The target is a CHRD domain-containing protein from Streptomyces, and the sequence may represent just one domain of it.

Target sequence: MIFGPRVGPVMLSIMQGVLMIKARLKASVAALAATVLFTGLSAGEAMAVPNSTKTFSLSGTYQGHTGYTEGYLYFYNRSVGITGTVKSNTTGCVQVVIAVHAGGRETDHQTRTACGRGTGTSTGFNYTASADIPGGADEVEINLAGLDGRGQIDAVITGGRYRP

The site consists mostly of β-strands, with some adjoining loops. The binder is a helical miniprotein of 69 residues.

Starting design: QFGVENVITAYRLYREAQAKGGKEVLRNPEIRERILSYLRKGYERYKDSDPLLAMSAEKLYRKIEKAVQ

This is the structural model for those sequences.
Amino acid sequence: MIFGPRVGPVMLSIMQGVLMIKARLKASVAALAATVLFTGLSAGEAMAVPNSTKTFSLSGTYQGHTGYTEGYLYFYNRSVGITGTVKSNTTGCVQVVIAVHAGGRETDHQTRTACGRGTGTSTGFNYTASADIPGGADEVEINLAGLDGRGQIDAVITGGRYRP
Amino acid sequence: QFGVENVITAYRLYREAQAKGGKEVLRNPEIRERILSYLRKGYERYKDSDPLLAMSAEKLYRKIEKAVQ
Repeated sequence: MIFGPRVGPVMLSIMQGVLMIKARLKASVAALAATVLFTGLSAGEAMAVPNSTKTFSLSGTYQGHTGYTEGYLYFYNRSVGITGTVKSNTTGCVQVVIAVHAGGRETDHQTRTACGRGTGTSTGFNYTASADIPGGADEVEINLAGLDGRGQIDAVITGGRYRP
Repeated sequence: QFGVENVITAYRLYREAQAKGGKEVLRNPEIRERILSYLRKGYERYKDSDPLLAMSAEKLYRKIEKAVQ
């Protein structure tokens, strides 16, 4: 019996074929109920799996500047997720300078600044940097700098390079 | 290839020069021009997109010029 729904290997094959077509279309439909949930999650960070994850933890004291920056790097196919914090341990300011390189060129450059010694004076960051070249990012360079009173670099405290 | 426009690299090379002998090391034109080249390229790279970083490049450039006069 071809369409005996409970038994019969041919009917199971037809039902599995229809279910797979309907699971693609109905993965649209059954997942349309669940697709409303997946659409709510979007194709962004929550659903992406990085190719590589690196941690950074950079701290030091140099020429009267003291601070740290720490966090995580998530290397995706053509982007880098960058999350962390920067903190000054003086009354002055420190700045984390984050450059993403791909194909031998800087594809993204960002800075974050934190000033003051208090417990509420750290600066958090969480962003996605472009590396939109085949192969994606080949390096992230992170430097911690002390700033002068005009917000210009006074000295580089420490730095690191991170590769996928 | 990294760092041809990198102001930070110039600041790190300057720090190394200071540790190794300061003004005497900077009188070596090969060392000095390597640092100045990063600063010129960094200034041009960032003058419109990150003016504070470009000003940082100019500041160190002038400091090095004064140091070797």

At the outset, binder helix 1 lies against target V97, N143 and V156 and reaches target Y62. Helix 3 and the following loop meet target E106 and H109, while helix 4 lies along target D148 to I153. Below, residues belong to the binder unless marked as the target's. All structures and binding outcomes are computed, with none measured in the lab.

## Mutant 1: F2L, R45Y, L53I

R45, in helix 3, forms a salt bridge with target E106. F2, in the N-terminal loop, grazes target H101 and G104, and L53, in helix 4, grazes target H109 and I153. Together, the substitutions weaken predicted affinity. L2 and Y45 only brush target E106, and I53 brushes target H109. The lost charge pair is a plausible cause.

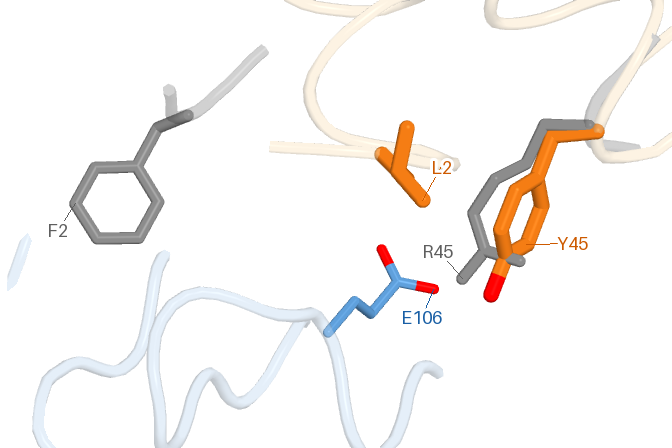
F2L and R45Y near target E106, with old side chains gray, new ones orange and target residues blue. The close-ups each come from a single predicted structure, whose polar contacts are dashed; only those that persist from model to model count as bonds in the text.

## Mutant 2: S56V

S56, in helix 4, rests against target I153 and hydrogen-bonds to its backbone. The change seems to hurt badly in the prediction, leaving no reliable pose. Valine has no hydroxyl to make that bond, and its branched side chain may crowd the spot.

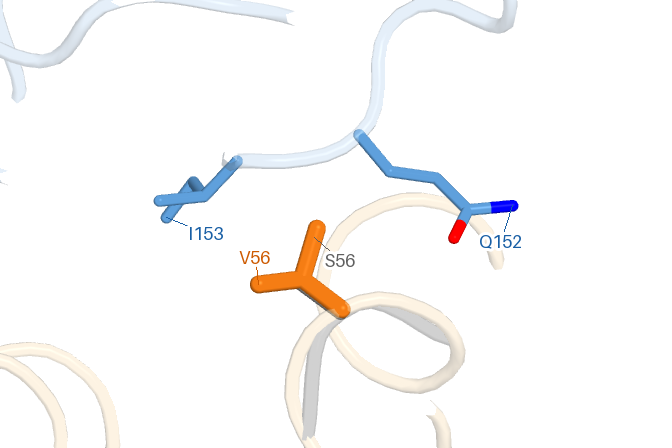
S56V, overlaid on the earlier pose, beside target Q152 and I153.

## Mutant 3: F2H, T9W, Y11M

In helix 1, Y11 lies against target I153 and bonds to its backbone, while T9 has no stable partner. F2 skims target H101 and G104. As modeled, the trio appears to impair binding. H2 meets target G104, W9 meets target R161, and M11 touches target I153 and V156. Both Y11 and K59 lose their bonds to the target I153 backbone, which the added packing and a salt bridge from K59 to target D154 may not repay.

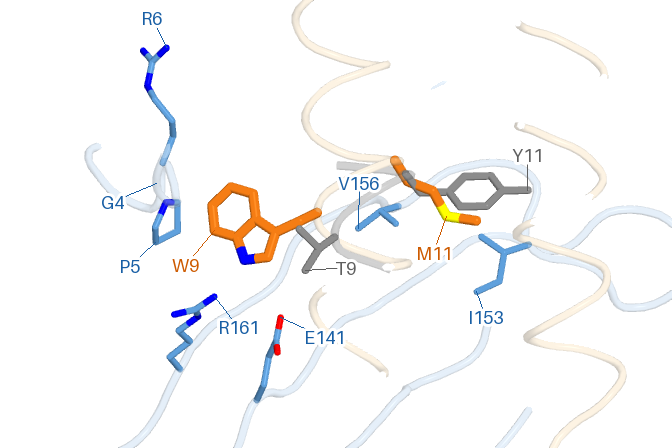
Y11M and T9W with target residues including I153, V156 and R161.

## Mutant 4: Y46E, D50L

Y46, in helix 3, hydrogen-bonds to target E106 and leans on target H109, to which loop residue D50 also bonds. This mutant should bind far less tightly than the working design, according to the prediction. No dependable pose emerges. Glutamate probably repels target E106, and leucine cannot replace the aspartate's hydrogen bond.

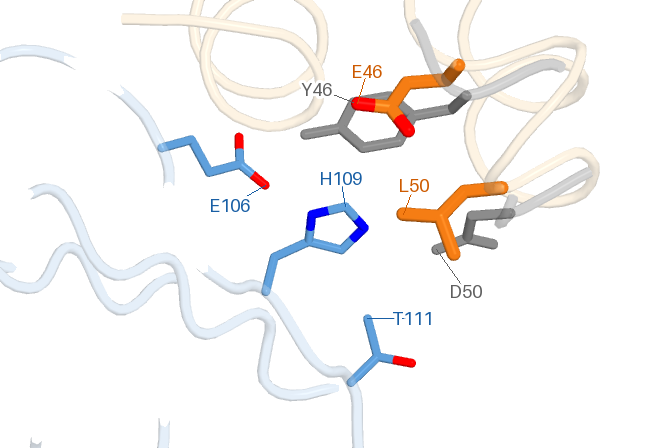
D50L and Y46E with target E106, H109 and T111.

## Mutant 5: Y11R, M55E

Y11 bonds to and packs against target I153, and M55, in helix 4, touches target Q152. The computed consequence for complex formation is a large loss, with the binder's placement uncertain. Arginine may be a poor stand-in for a ring against a nonpolar side chain, though this pair alone cannot show which substitution is responsible.

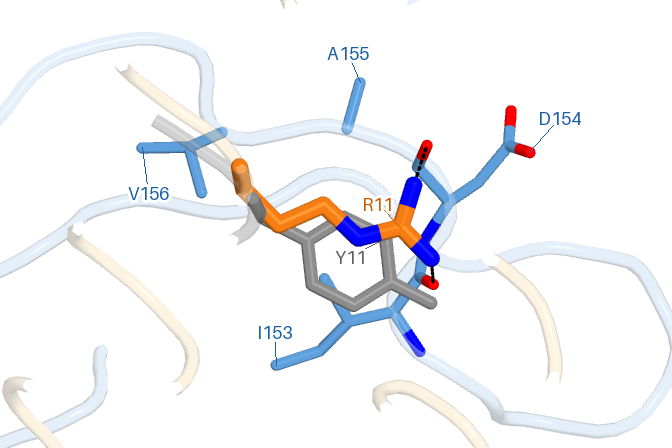
Y11R beside target I153 through V156.

## Mutant 6: I8V, L53Q

I8, in helix 1, sits against target V97, N143 and V156, while L53 lightly touches target H109 and I153. In simulations, the mutant binds about as favorably as the working design, and it is not kept. V8 no longer reaches target V156, but Q53 bonds to target Q95 and rests on target H109, and T9 bonds to target E141. Gains and losses may cancel.

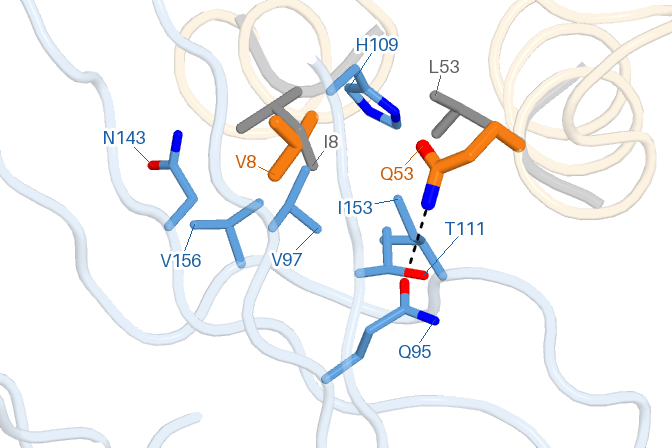
I8V and L53Q with target Q95, V97, H109, N143 and V156.

## Mutant 7: R34K, L52Q

R34, in helix 3, has no lasting target contact, and L52, in helix 4, skims the target's R150 to Q152 loop. The pair improves predicted affinity and enters the working design. K34 stays off the interface, while Q52 packs against target G151 and bonds to the backbone of target R150 and G151. V4 also gains contact with target A99. An amide likely suits exposed backbone better than leucine does, although L52Q is not tested alone.

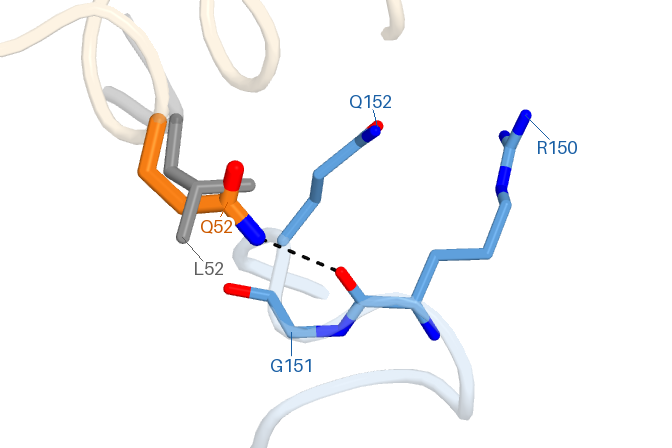
L52Q beside target R150, G151 and Q152.

## Mutant 8: F2P, K59L

F2 now brushes target E106. K59, in helix 4, pairs with target D148 and bonds to the target I153 backbone. In the model, these changes seem to hurt severely. P2 has no consistent contact, and L59 merely rests on target Q152. Bonds from E5 to target H101 and from Q52 to target R150 also disappear. Removing a positive charge beside an aspartate is probably costly, and proline may contribute.

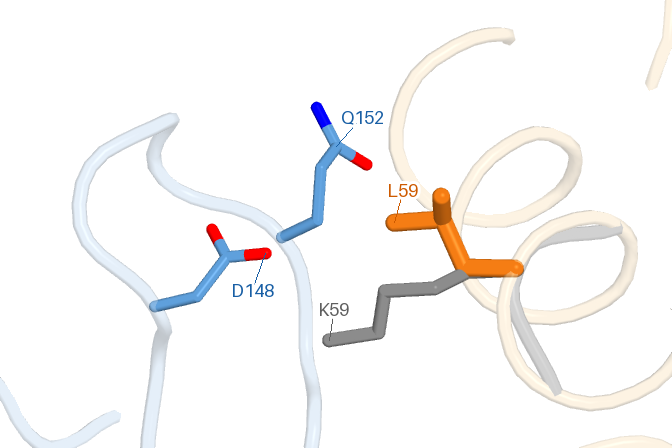
K59L near target D148 and Q152, with the old binder overlaid on the new pose.

## Mutant 9: V7I

V7, in helix 1, makes no steady contact with the target. The modeled substitution appears to enhance binding and is carried forward. I7 also stays clear of the target, but F2 settles against target H101 and G104, and the G3 backbone bonds to target E106. E5 loses its bond to target H101 but moves away from like-charged target E139. The effect looks indirect, perhaps through repositioning of the binder's N-terminus.

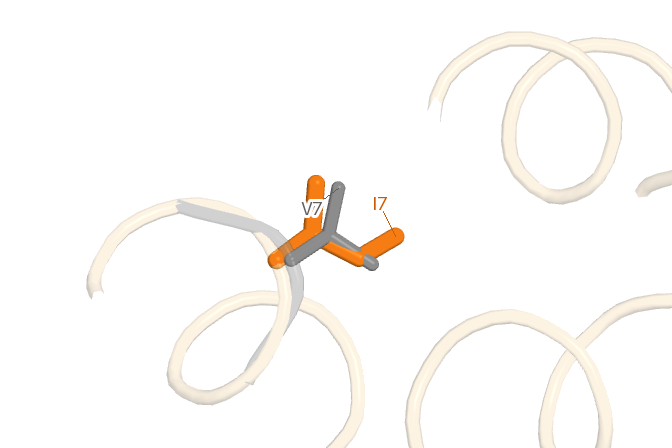
V7I, with the old binder overlaid on the new pose and no target residue close enough to draw.

## Mutant 10: R15L, Y43H, R62L

R15, in helix 1, lies on target Y62 and bonds to the target V156 backbone. Y43 (helix 3) and R62 (helix 4) lack stable target partners. The mutant is expected to bind less tightly than the working design. L15 keeps the packing but not the bond, and H43 and L62 remain off the interface. The missing bond may matter, as may changes within the binder.

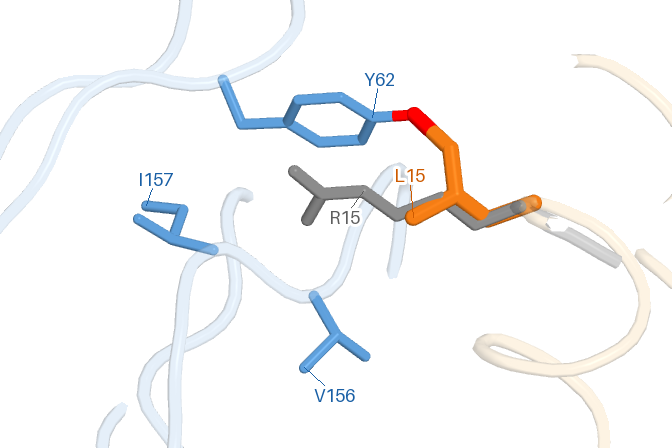
R15L with target Y62, V156 and I157.

## Mutant 11: M55E

M55 rests against target Q152. Glutamate here makes essentially no difference to predicted complex formation and is not adopted. E55 keeps that contact, though Q52 loses its bond to target R150. This tolerance points to Y11R as the likelier problem in mutant 5.

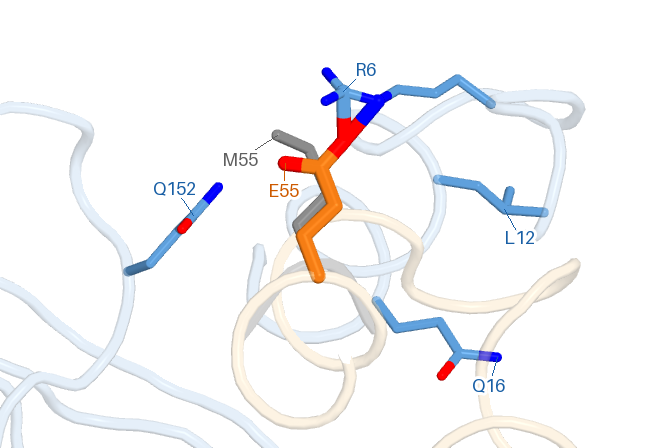
M55E with target residues including Q152.

## Mutant 12: F2Q

F2 now lies against target H101, G104 and R105. The simulated mutant binds about as favorably as the working design, which stays unchanged. Q2 touches only target R105, and the bond from G3 to target E106 goes. The ring's contacts seem dispensable.

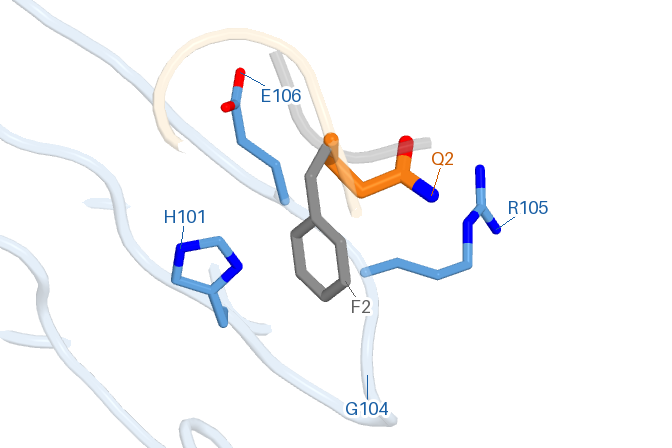
F2Q with target H101, G104, R105 and E106.

## Mutant 13: R40F

R40, in helix 3, has no persistent target contact. The substitution leaves predicted affinity about as it is and is not retained. F40 finds no partner either, which likely explains the result, although Y11 picks up target A155.

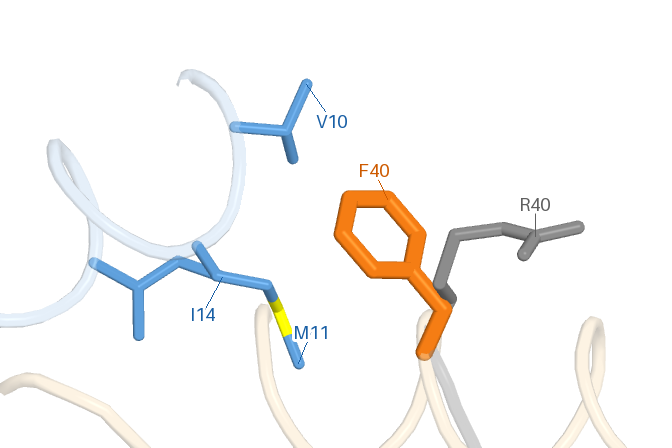
R40F near target V10, M11 and I14, with the old binder overlaid on the new pose.

## Mutant 14: E5S, P51K, M55E

E5, in helix 1, forms a salt bridge with target R161 but also sits near like-charged target E141. In helix 4, P51 has no regular partner and M55 touches target Q152. The combination seems to help in the prediction and becomes the working design.

S5 hydrogen-bonds to target R161, K51 stays off the interface, and E55 still touches target Q152. Q1 gains a backbone-to-backbone bond with target E106, and Q52 trades target R150 for target Q95. Serine may relieve repulsion while keeping a polar link. M55E alone changes little, but the effects of E5S and P51K cannot be separated.

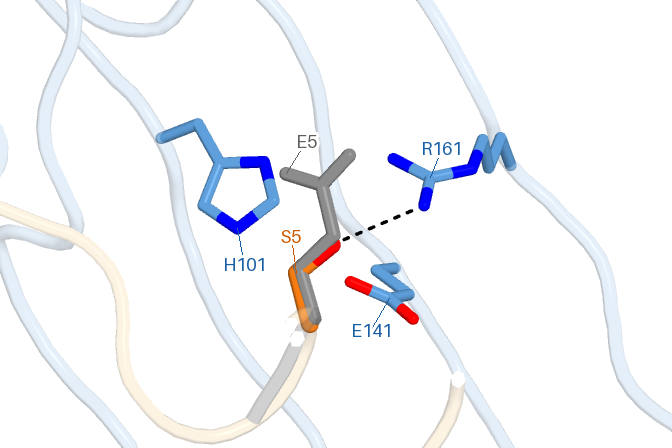
E5S with target H101, E141 and R161.

## Mutant 15: R15Y, K59Y

R15 lies on target Y62 and bonds to the backbone of target V156 and I157. K59 pairs with target D148 and D154 and touches target Q152. Modeling the two tyrosines suggests impaired binding. Y15 packs against target Y62 and Q63 and bonds to the target D154 backbone, while Y59 rests on target D154. Ring packing apparently cannot replace the original bonds and salt bridges.

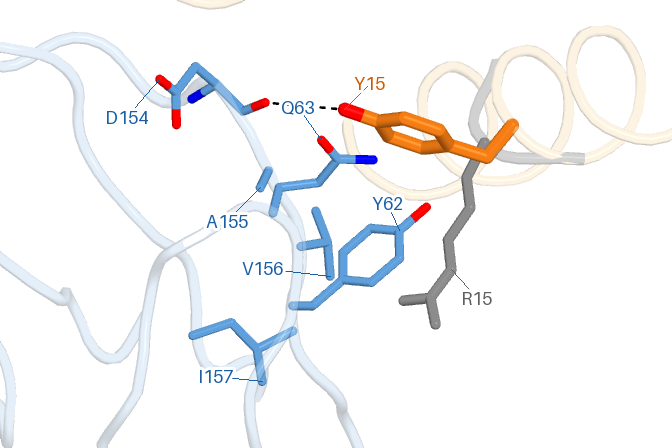
R15Y with target Y62, Q63 and D154 through I157.

## Mutant 16: V4A, D50Y, L53F

V4, in helix 1, packs against target V97, A99 and H109, and its backbone bonds to target E106. D50 bonds to target H109, which L53 grazes. By prediction, the mutant should bind less tightly than the working design. A4 keeps only the backbone bond, Y50 bonds to target T111, and F53 covers target V97, H109 and T111. The new rings may not make up for the lost valine packing and aspartate bond.

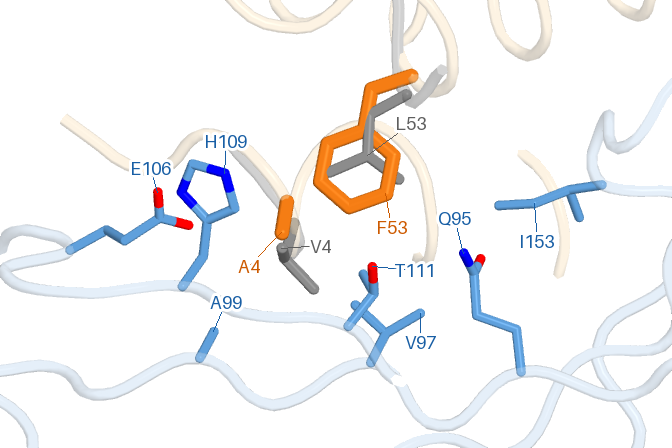
V4A and L53F with target V97, A99, H109 and T111.

## Mutant 17: Y11H, L53V, K59H

Y11 bonds to the target I153 backbone and contacts target I153, A155 and V156. L53 skims target H109 and I153, and K59 pairs with target D148 and D154. The result for the computed complex is a loss. H11 keeps some packing without the bond, V53 brushes target H109, and H59 bonds to target Q152. K63 takes over target D154, but histidine is probably too short for position 11 and too weakly charged for 59.

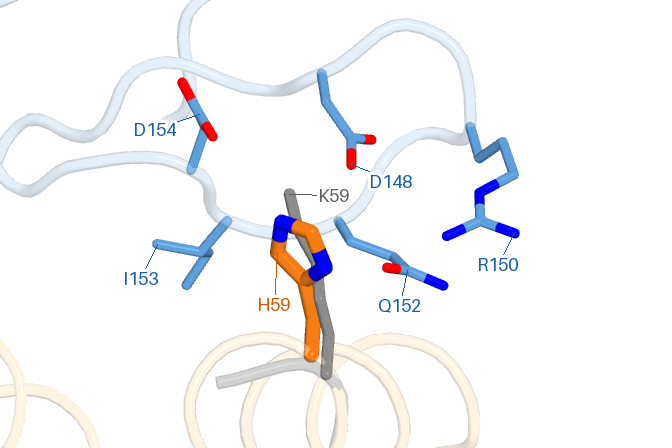
K59H with target D148, Q152 and D154.

## Mutant 18: V4E, Y11L, R45Y

V4 sits against target V97, A99 and H109, Y11 holds target I153, and R45 pairs with target E106. In simulations, this mutant binds far less favorably than the working design. The pose shifts, and E4 pairs with target R161. L11 and Y45 retain packing but lose their polar links, and the Q1 and G3 bonds to target E106 vanish. A charge probably fits poorly in valine's largely nonpolar spot, compounding the other losses.

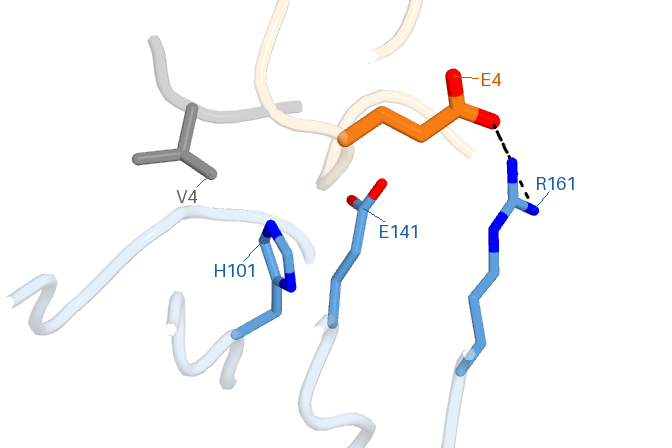
V4E near target H101, E141 and R161, with the old binder overlaid on the new pose.

## Mutant 19: V4T, E55Q, S56Q

V4 contacts target V97, A99 and H109, E55 touches target Q152, and S56 bonds to the target I153 backbone. These substitutions sharply weaken predicted affinity. T4 adds a bond to target E106 but, of its packing partners, keeps only target A99. Q55 loses contact. Q56 still bonds to target I153, but Y11 no longer does. Extra bulk at 56 and reduced packing at 4 may both be responsible.

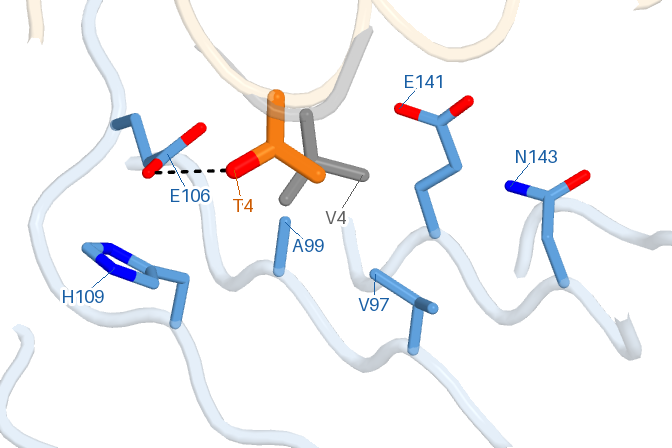
V4T with target V97, A99, E106 and H109.

## What the target wants

The best design is mutant 14, which carries E5S, V7I, R34K, P51K, L52Q and M55E. It is predicted to bind far better than the starting design, with a confidently modeled interface.

Final design: QFGVSNIITAYRLYREAQAKGGKEVLRNPEIREKILSYLRKGYERYKDSDKQLAESAEKLYRKIEKAVQ

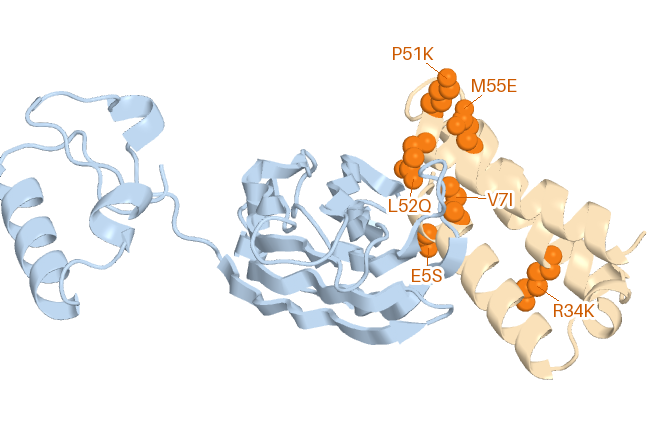
The whole final complex, with the target pale blue, the binder pale orange and side chains that differ from the start as orange spheres.

The predictions favor hydrogen bonds to the target's exposed backbone from G151 to I157, supplied by glutamine at 52, small serine at 56, tyrosine at 11 and arginine at 15. They favor positive side chains at 45, facing target E106, and at 59, facing target D148 and D154. Y46 and D50 hold the target's E106 and H109 region, nonpolar V4 covers target V97 and A99, and I8 and R12 meet target N143. Neutral serine appears to suit position 5, between opposite target charges. Most of these preferences are inferred from combined substitutions, whereas the benefit of isoleucine at 7 and the large cost of valine at 56 are each seen alone.

Positions 2, 40 and 55 tolerate the single substitutions tried. Elsewhere, the predictions argue against adding bulk at 56, making position 4 smaller or polar, placing an acid at 46, or giving up the salt bridges and backbone bonds for extra packing.